Interviewer: The target is a DUF2171 domain-containing protein from Gammaproteobacteria: MNYIDGQTAMVGDEVLIDGRHKGIVVACIDSGQYTAQYPQSEWAYLVEGTLIDTDFGGLIHYKNSANESIALVKRGVNL

The starting antibody Fv is: VH: EVTLKESGPALVKPTQTLTLTCTFSGFLDPNIIEVYGWIRQPPGKALEWLANILEGDQKRYNPSLKNRLTISKDTSKNQVVLTMTNMDPVDTATYYCARIFGTYIDVWGQGTMVTVSS VL: DIQMTQSPSSLSASVGDRVTITCLASEDISNKLAWYQQKPGKAPKLLIYAASSLQSGVPSRFSGSGSGTDYTLTISSLQPEDFATYYCQQALRPNRTFGGGTKVEIK

This is the structural model for those sequences.
């Protein structure tokens, strides 16, 4: 997923969803980025998209087409 | 706004194949990968997850039952179908269709009772 | 798979009582836990997601807490409509697992 500003989504990113809800990027399936808590062995079967740990729905699997709804607030350190 | 309704036979004989259909209706969020699944509950017992199917046709099955289960979808009919082979009296349960939002089940169907007996 | 252990399996309480139900996960699930309410003859209903977040339309007397492997559902002042069975479910792994349930009876 690329954010609307052209930056590529990365694990650890703090994001704002629909201008109001906070989330943390925890896996980037397209680029093969995972964490110890969200390992490739469990989550690669999703094939594409981005997992975001949200304050309103918990862990949500977003399509790459959702990039207009998701804005980078801050790059994080590793989870 | 999403509703789910299960349909299928209420009585099945041992060794037969069960086919359950879930019809869903309502608004789909275009930004999120849609996930549907099946859960069962034997009378007086706990919930047991059976299978999930994603919008992209990826599938996940309960490992203890995977050789008996097939999940499929027909998006032209807004349907998710579960097939379970070689039914046994221990499979008597209420079967629920579910919508998974994120990782949580936010919508459940009303359930359909399936009895397996001679 | 991650195993979920609920306690107690049943309890009886009076209207107005504080009720506490516990759920133990076999490994750290990092607050990826849901609580469901199921009334007799009905489908389950989501109460709490992400261990402590209330689903829309759920009364504020319900609350969730905990971390790591230990989680708690609390009903601060039990009402007659809260007679139900409550289930926890881990939502960390794609293979879903549920607790054994806790039946709450109003007495």
């Amino acid at each position: 997923m690329n954010y609307i500003d052209g930056q590529t989504a990365m694990v650890g990113d703090e994001v704002l969803i629909d201008g109001r809800h906070k989330g943390i990027v925890v896996a980037c399936i397209d680029s093969g980025q995972y964490t110890a808590q969200y390992p490739q062995s469990e989550w690669a079967y999703l094939v594409e998209g981005t997992l975001i740990d949200t304050d309103f729905g918990g862990l949500i699997h977003y399509k790459n087409s959702a990039n207009e709804s998701i804005a980078l607030v801050k790059r994080g350190v590793n989870l | 706004e999403v509703t789910l309704k299960e349909s299928g036979p209420a009585l099945v004989k041992p060794t037969q194949t069960l086919t359950l259909t879930c019809t869903f209706s309502g608004f789909l969020d275009p930004n999120i990968i849609e996930v549907y699944g099946w859960i069962r509950q034997p009378p007086g017992k706990a919930l047991e997850w059976l299978a999930n199917i994603l919008e992209g046709d990826q599938k996940r099955y309960n490992p203890s039952l995977k050789n008996r289960l097939t999940i499929s979808k027909d998006t032209s009919k807004n349907q998710v179908v579960l097939t379970m082979t070689n039914m046994d009296p221990v499979d008597t349960a209420t079967y629920y269709c579910a919508r998974i939002f994120g990782t949580y089940i936010d919508v459940w169907g009303q359930g359909t009772m399936v009895t397996v007996s001679s | 798979d991650i195993q979920m252990t609920q306690s107690p399996s049943s309890l009886s309480a009076s209207v107005g009582d504080r009720v506490t139900i516990t759920c133990l996960a076999s490994e750290d699930i990092s607050n990826k836990l849901a609580w469901y309410q199921q009334k007799p003859g009905k489908a389950p209903k989501l109460l709490i997601y992400a261990a402590s977040s209330l689903q829309s339309g759920v009364p504020s007397r319900f609350s969730g807490s905990g971390s790591g492997t230990d989680y708690t559902l609390t009903i601060s002042s039990l009402q007659p409509e809260d007679f139900a069975t409550y289930y926890c479910q881990q939502a960390l792994r794609p293979n879903r697992t549920f607790g054994g349930g806790t039946k709450v009876e109003i007495k």

Where do they meet?

Designer: All structures and binding outcomes here are computed predictions, not measurements. Numbering is sequential along each chain; binder residues carry VH or VL, and unprefixed residues are the target's.

CDR-H1 and CDR-H3 form backbone hydrogen bonds along the target's L59 to K63 stretch, and CDR-H3 also covers the F56 to G58 loop. CDR-H2 and CDR-L3 meet the helical residues E42, W43 and Y45, while CDR-L1 reaches Q37 and D53.

Interviewer: What does VL K32Y+R93L do?

Designer: It is predicted to be harmful. In the starting design, VL K32 forms a salt bridge with D53 and VL R93 rests against E42. The variant cannot be placed reliably, but removing positive charges beside two acids is a plausible cause.

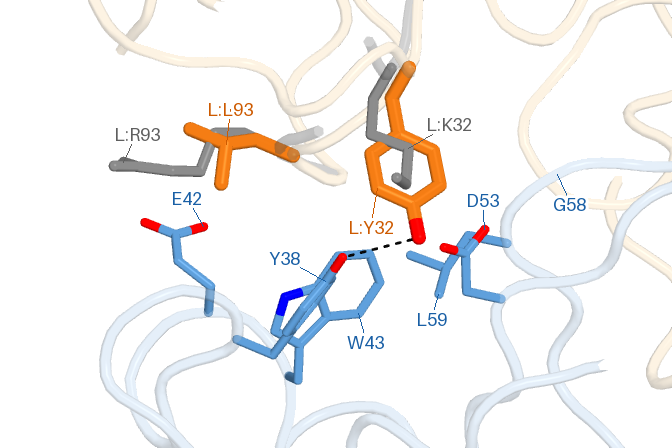
VL K32Y+R93L, with old side chains gray, new ones orange, and target Y38, E42, W43, D53, G58 and L59 blue. Here and below, any dashes link polar atoms that lie close in one sampled model; some don't hold up in repeat predictions, and the text doesn't count them.

Interviewer: And VH P30D+E55D?

Designer: Predicted binding is essentially unchanged. K63 loses both a backbone hydrogen bond from CDR-H1 and a salt bridge from CDR-H2. New contacts may compensate, including a bond from VH Q58 to the L46 backbone.

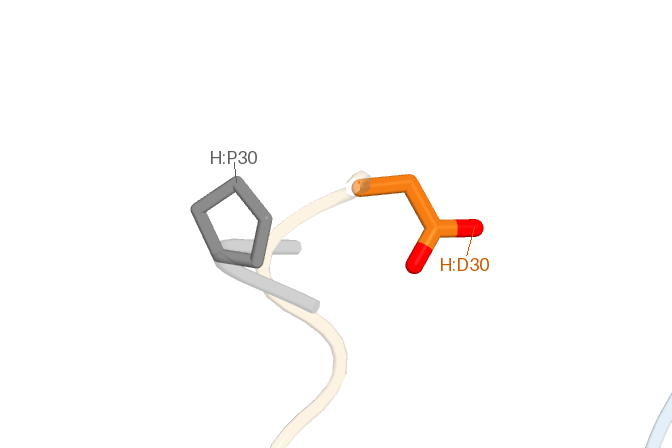
VH P30D, with the old binder laid onto the new pose and no target residue close enough to draw.

Interviewer: What about VH P30V + VL S30Q?

Designer: The pair is predicted to be harmless, without a gain. Valine keeps the backbone bond to K63, which evidently needs no proline, and glutamine preserves CDR-L1's hydrogen bond to Q37.

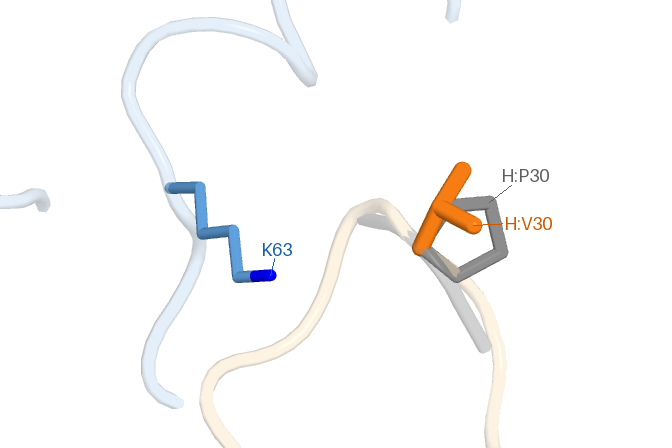
VH P30V beside target K63.

Interviewer: How does VH R60N+G102W fare?

Designer: Predicted binding is reduced, and the pose is uncertain. Asparagine cannot reproduce the salt bridge from VH R60 to E42, and tryptophan may crowd CDR-H3 where glycine just grazes G57, L59 and I60. Either could be responsible.

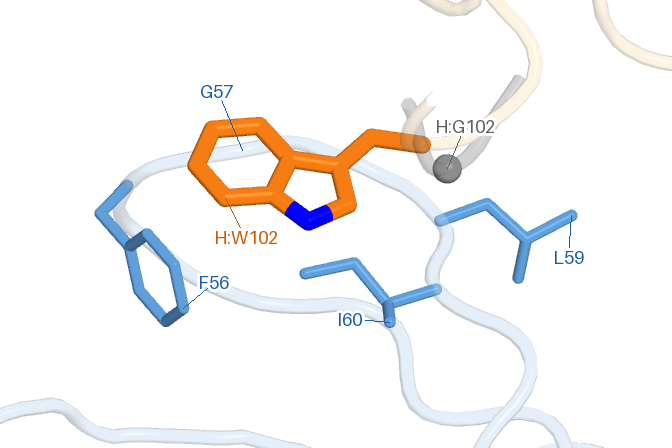
VH G102W with target F56, G57, L59 and I60.

Interviewer: And VH D29L+T103S?

Designer: This is predicted to be about neutral, so the start remains the incumbent. Neither residue at VH 29 makes a lasting target contact. In CDR-H3, serine keeps the backbone bond to L59 but gives up threonine's packing against it.

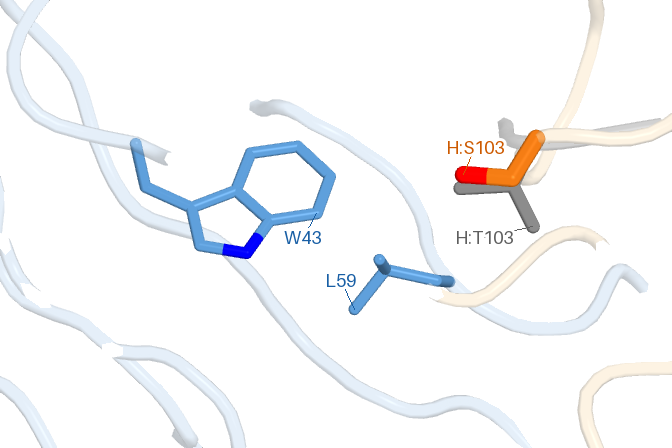
VH T103S near target W43 and L59.

Interviewer: What happens with VH Y104R + VL P94R?

Designer: It is predicted to destabilize the complex greatly. The original tyrosine lies against G57 and G58, and the proline nestles among E42, W43 and Y45. Long, charged arginines may fit these surfaces poorly, though there is no dependable pose to inspect.

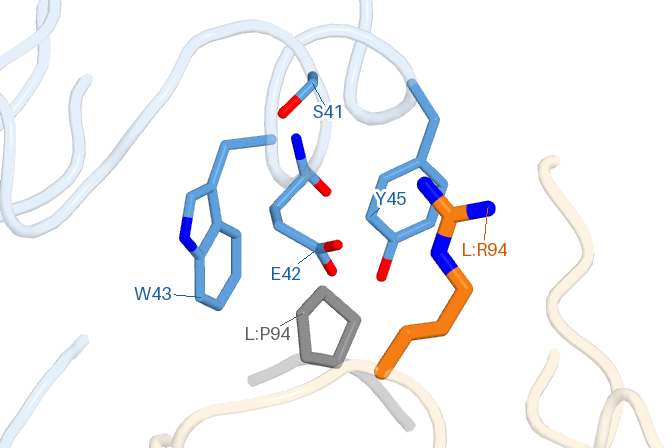
VL P94R laid onto the earlier design's pose, with target S41, E42, W43 and Y45.

Interviewer: And VH I33D+T103S?

Designer: Predicted binding is greatly improved, making this the incumbent. In CDR-H1, aspartate keeps isoleucine's backbone pairing and packing with H61 and adds a hydrogen bond to it. VH S103 now bonds to the backbones of G57 and L59. Since the earlier trial containing that serine is neutral, a polar partner for H61 is the likelier explanation, although it is not isolated.

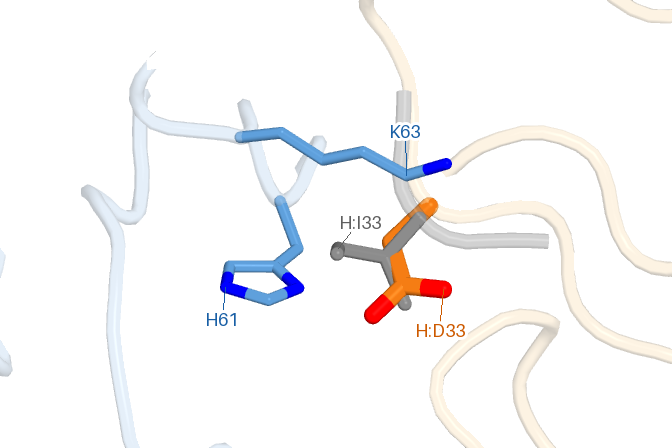
VH I33D beside target H61 and K63.

Interviewer: From there, what does VH N31Q+D33I do?

Designer: It is predicted to be very harmful. Glutamine retains asparagine's contacts with K63, A66 and S69, but isoleucine's hydrocarbon side chain cannot hydrogen-bond to H61. VH S103 also loses its bonds to G57 and L59.

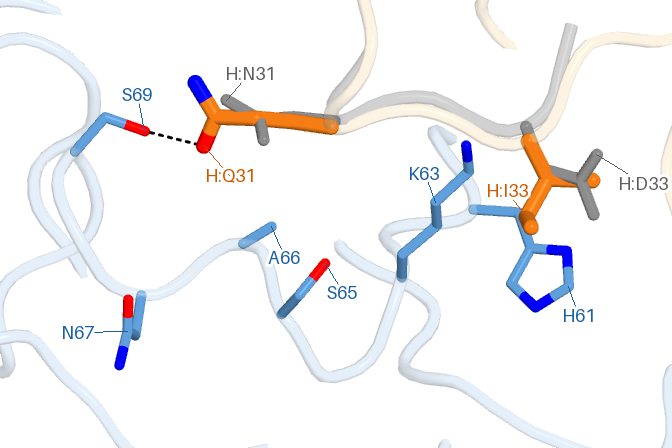
VH N31Q+D33I with target H61, K63, A66 and S69.

Interviewer: And VH D33I + VL R96W?

Designer: Predicted binding is again sharply reduced. Neither residue at VL 96, in CDR-L3, steadily touches the target, while the extra H61 bond and the VH S103 bonds disappear as before. That points toward the shared isoleucine.

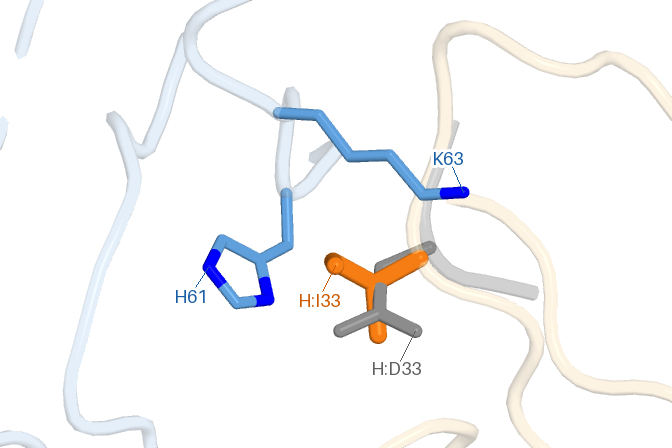
VH D33I beside target H61 and K63.

Interviewer: What about VH N31E+D33T?

Designer: It is predicted to stabilize the complex, and both substitutions carry forward. Glutamate keeps the K63 and S69 bonds and reaches farther than asparagine, touching Y62 and bonding to the backbones of N67 and E68. Threonine holds the H61 bonds and adds one to its backbone, suggesting that VH 33 needs no charge.

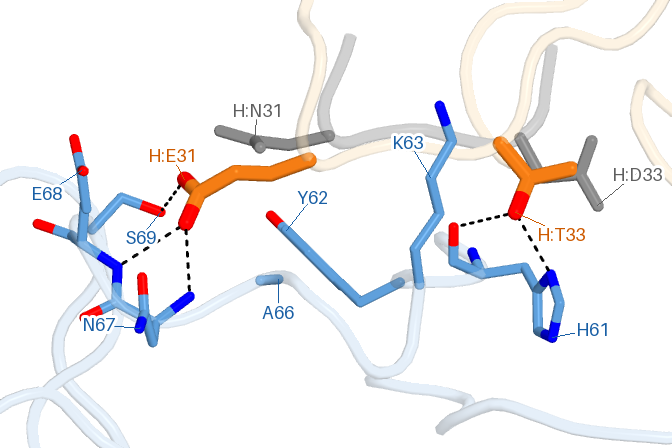
VH N31E+D33T with target H61, Y62, K63 and A66 through S69.

Interviewer: How does VH I32H+T33E compare?

Designer: Predicted binding is reduced. Histidine gains a backbone bond to E68 but loses isoleucine's hydrophobic contact with I60 and Y62. Glutamate still bonds to H61, yet CDR-H1's backbone pairing with H61 and K63 is gone. Polarity apparently does not make up for that alignment.

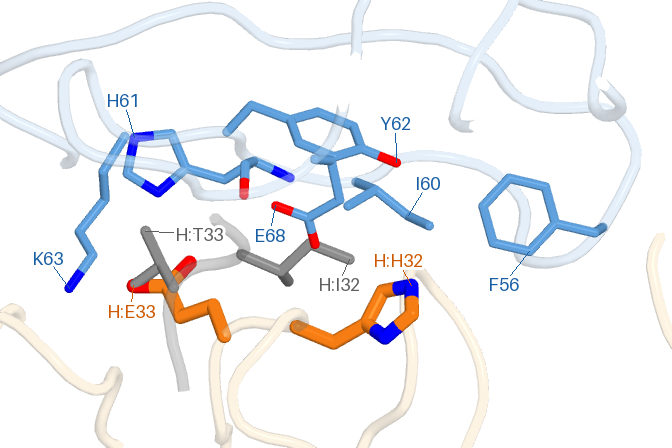
VH I32H+T33E with target I60, H61, Y62, K63 and E68.

Interviewer: And VH L54V+G102D?

Designer: This is predicted to be strongly destabilizing. Valine in CDR-H2 sits more firmly against Y45 and L46, and aspartate adds bonds to the G58 and L59 backbones, so those contacts do not explain it. Burying a charge may be costly, and CDR-H1 loses bonds to the N67 and H61 backbones.

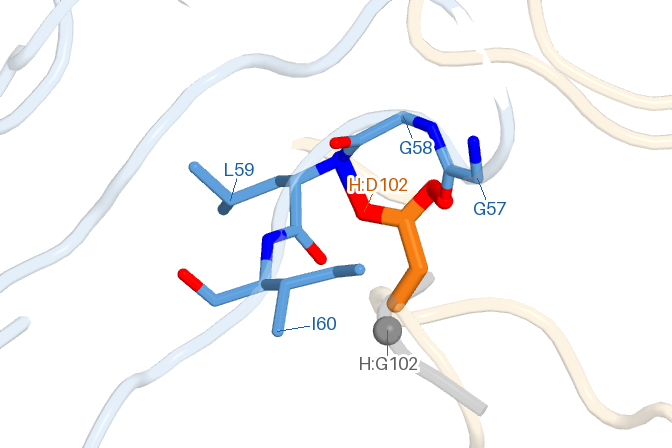
VH G102D with target G57, G58, L59 and I60.

Interviewer: What comes of VH Y104F + VL S30E?

Designer: A large reduction in predicted binding. Phenylalanine keeps tyrosine's contact with G57 but loses G58. Glutamate bonds to Y38 as well as serine's partner Q37, but brings negative charge close to D53. Repulsion, the missing tyrosine hydroxyl or both may outweigh the gains.

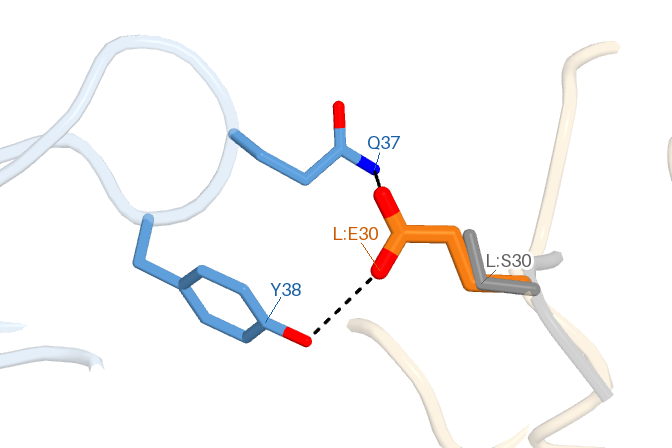
VL S30E beside target Q37 and Y38.

Interviewer: And VH V35Q + VL A91G?

Designer: The pair is predicted to be helpful and becomes the incumbent. VH 35, in CDR-H1, has no stable target contact before or after, and VL 91, in CDR-L3, only brushes L59 either way. The contacts leave this gain unexplained.

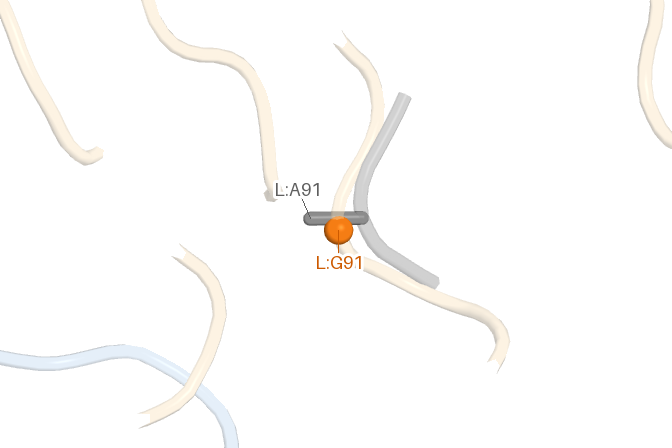
VL A91G, with no target residue close enough to draw.

Interviewer: What does VH E31W + VL R93G do?

Designer: It is predicted to be very harmful. Tryptophan keeps the backbone pairing with K63 but loses glutamate's hydrogen bonds to N67, E68 and S69. Glycine removes the salt bridge that VL R93 makes with E42 in the incumbent, so two polar attachments go together.

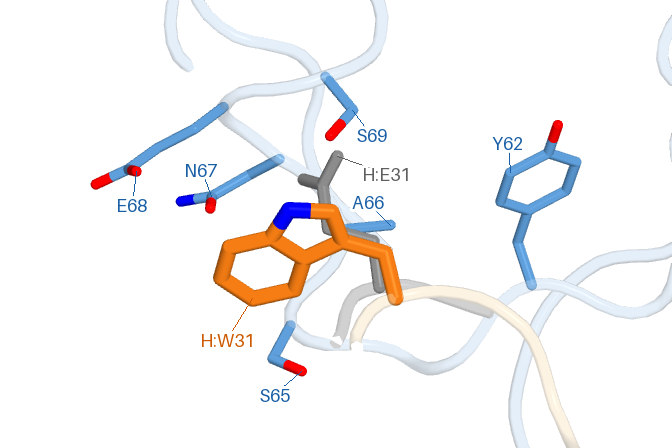
VH E31W with target Y62 and S65 through S69.

Interviewer: And VH Q58V+G102L?

Designer: Predicted binding is greatly reduced. Valine still touches Y45 but cannot make glutamine's bond to the L46 backbone. Leucine presses against W43 and L59 through H61, while VH E31 loses contact with Y62 and E68. Added bulk in CDR-H3 may shift the binder's seating.

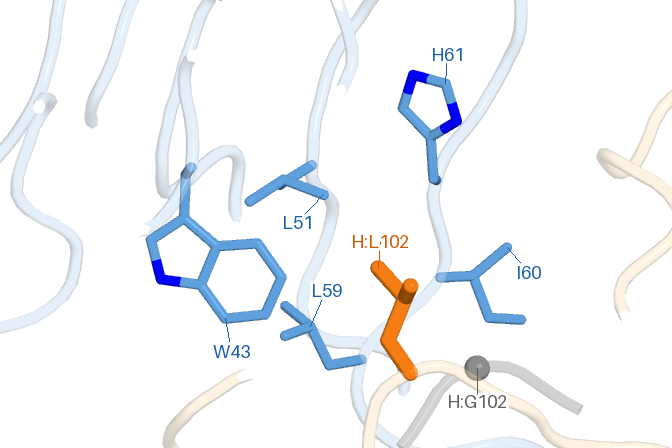
VH G102L, with the old binder laid onto the new pose, near target W43, L51, L59, I60 and H61.

Interviewer: What about VH E31N+T33I?

Designer: It is predicted to destabilize the complex severely. Backbone pairing survives, but the shorter asparagine misses the N67 to S69 backbone, and isoleucine forfeits threonine's additional bonds to H61.

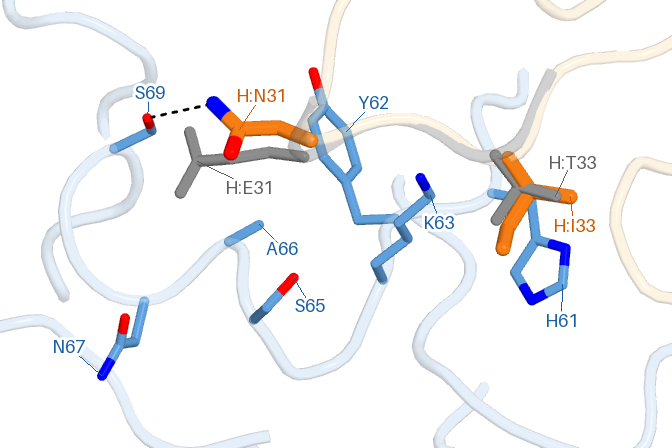
VH E31N+T33I with target H61, Y62, K63, A66, N67 and S69.

Interviewer: Which design is best overall?

Designer: The one carrying VH N31E+I33T+V35Q+T103S + VL A91G. Its predicted binding is greatly improved over the start, with a confidently modeled interface.

Its sequence is: VH: EVTLKESGPALVKPTQTLTLTCTFSGFLDPEITEQYGWIRQPPGKALEWLANILEGDQKRYNPSLKNRLTISKDTSKNQVVLTMTNMDPVDTATYYCARIFGSYIDVWGQGTMVTVSS VL: DIQMTQSPSSLSASVGDRVTITCLASEDISNKLAWYQQKPGKAPKLLIYAASSLQSGVPSRFSGSGSGTDYTLTISSLQPEDFATYYCQQGLRPNRTFGGGTKVEIK

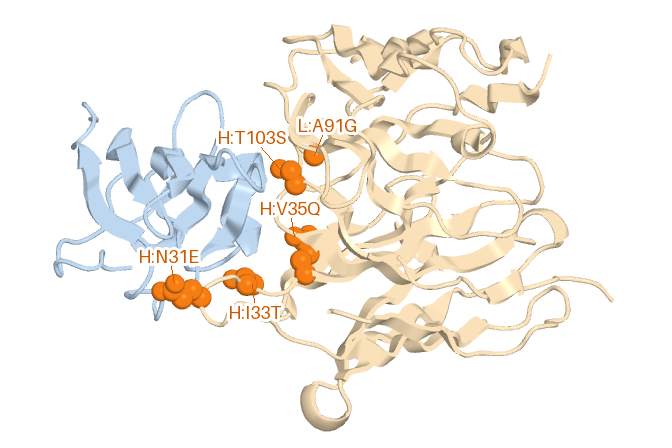
The whole final complex, with the target pale blue, the binder pale orange and side chains that differ from the start as orange spheres.

Interviewer: What does this target want from a binder?

Designer: The predictions favor a CDR-H1 paired with the backbone of H61 and K63. That means glutamate at VH 31 to reach the N67 to S69 loop, hydrophobic isoleucine at VH 32 against I60 and Y62, and a short polar residue, threonine or aspartate, at VH 33 for H61.

In CDR-H3, they favor aromatic VH F101 and VH Y104 over the loop around G57, glycine at VH 102 and a small hydroxyl side chain at VH 103. Around that core, the preferred design has VH R60 and VL R93 facing E42, VL K32 facing D53, VH Q58 bonding to L46, and compact VL P94 against W43 and Y45.

Because the substitutions come in pairs, individual preferences remain inferences. Still, the predictions argue against isoleucine at VH 33, bulk or charge at VH 102, an acid near D53, and removing the basic residues that face the target's acids.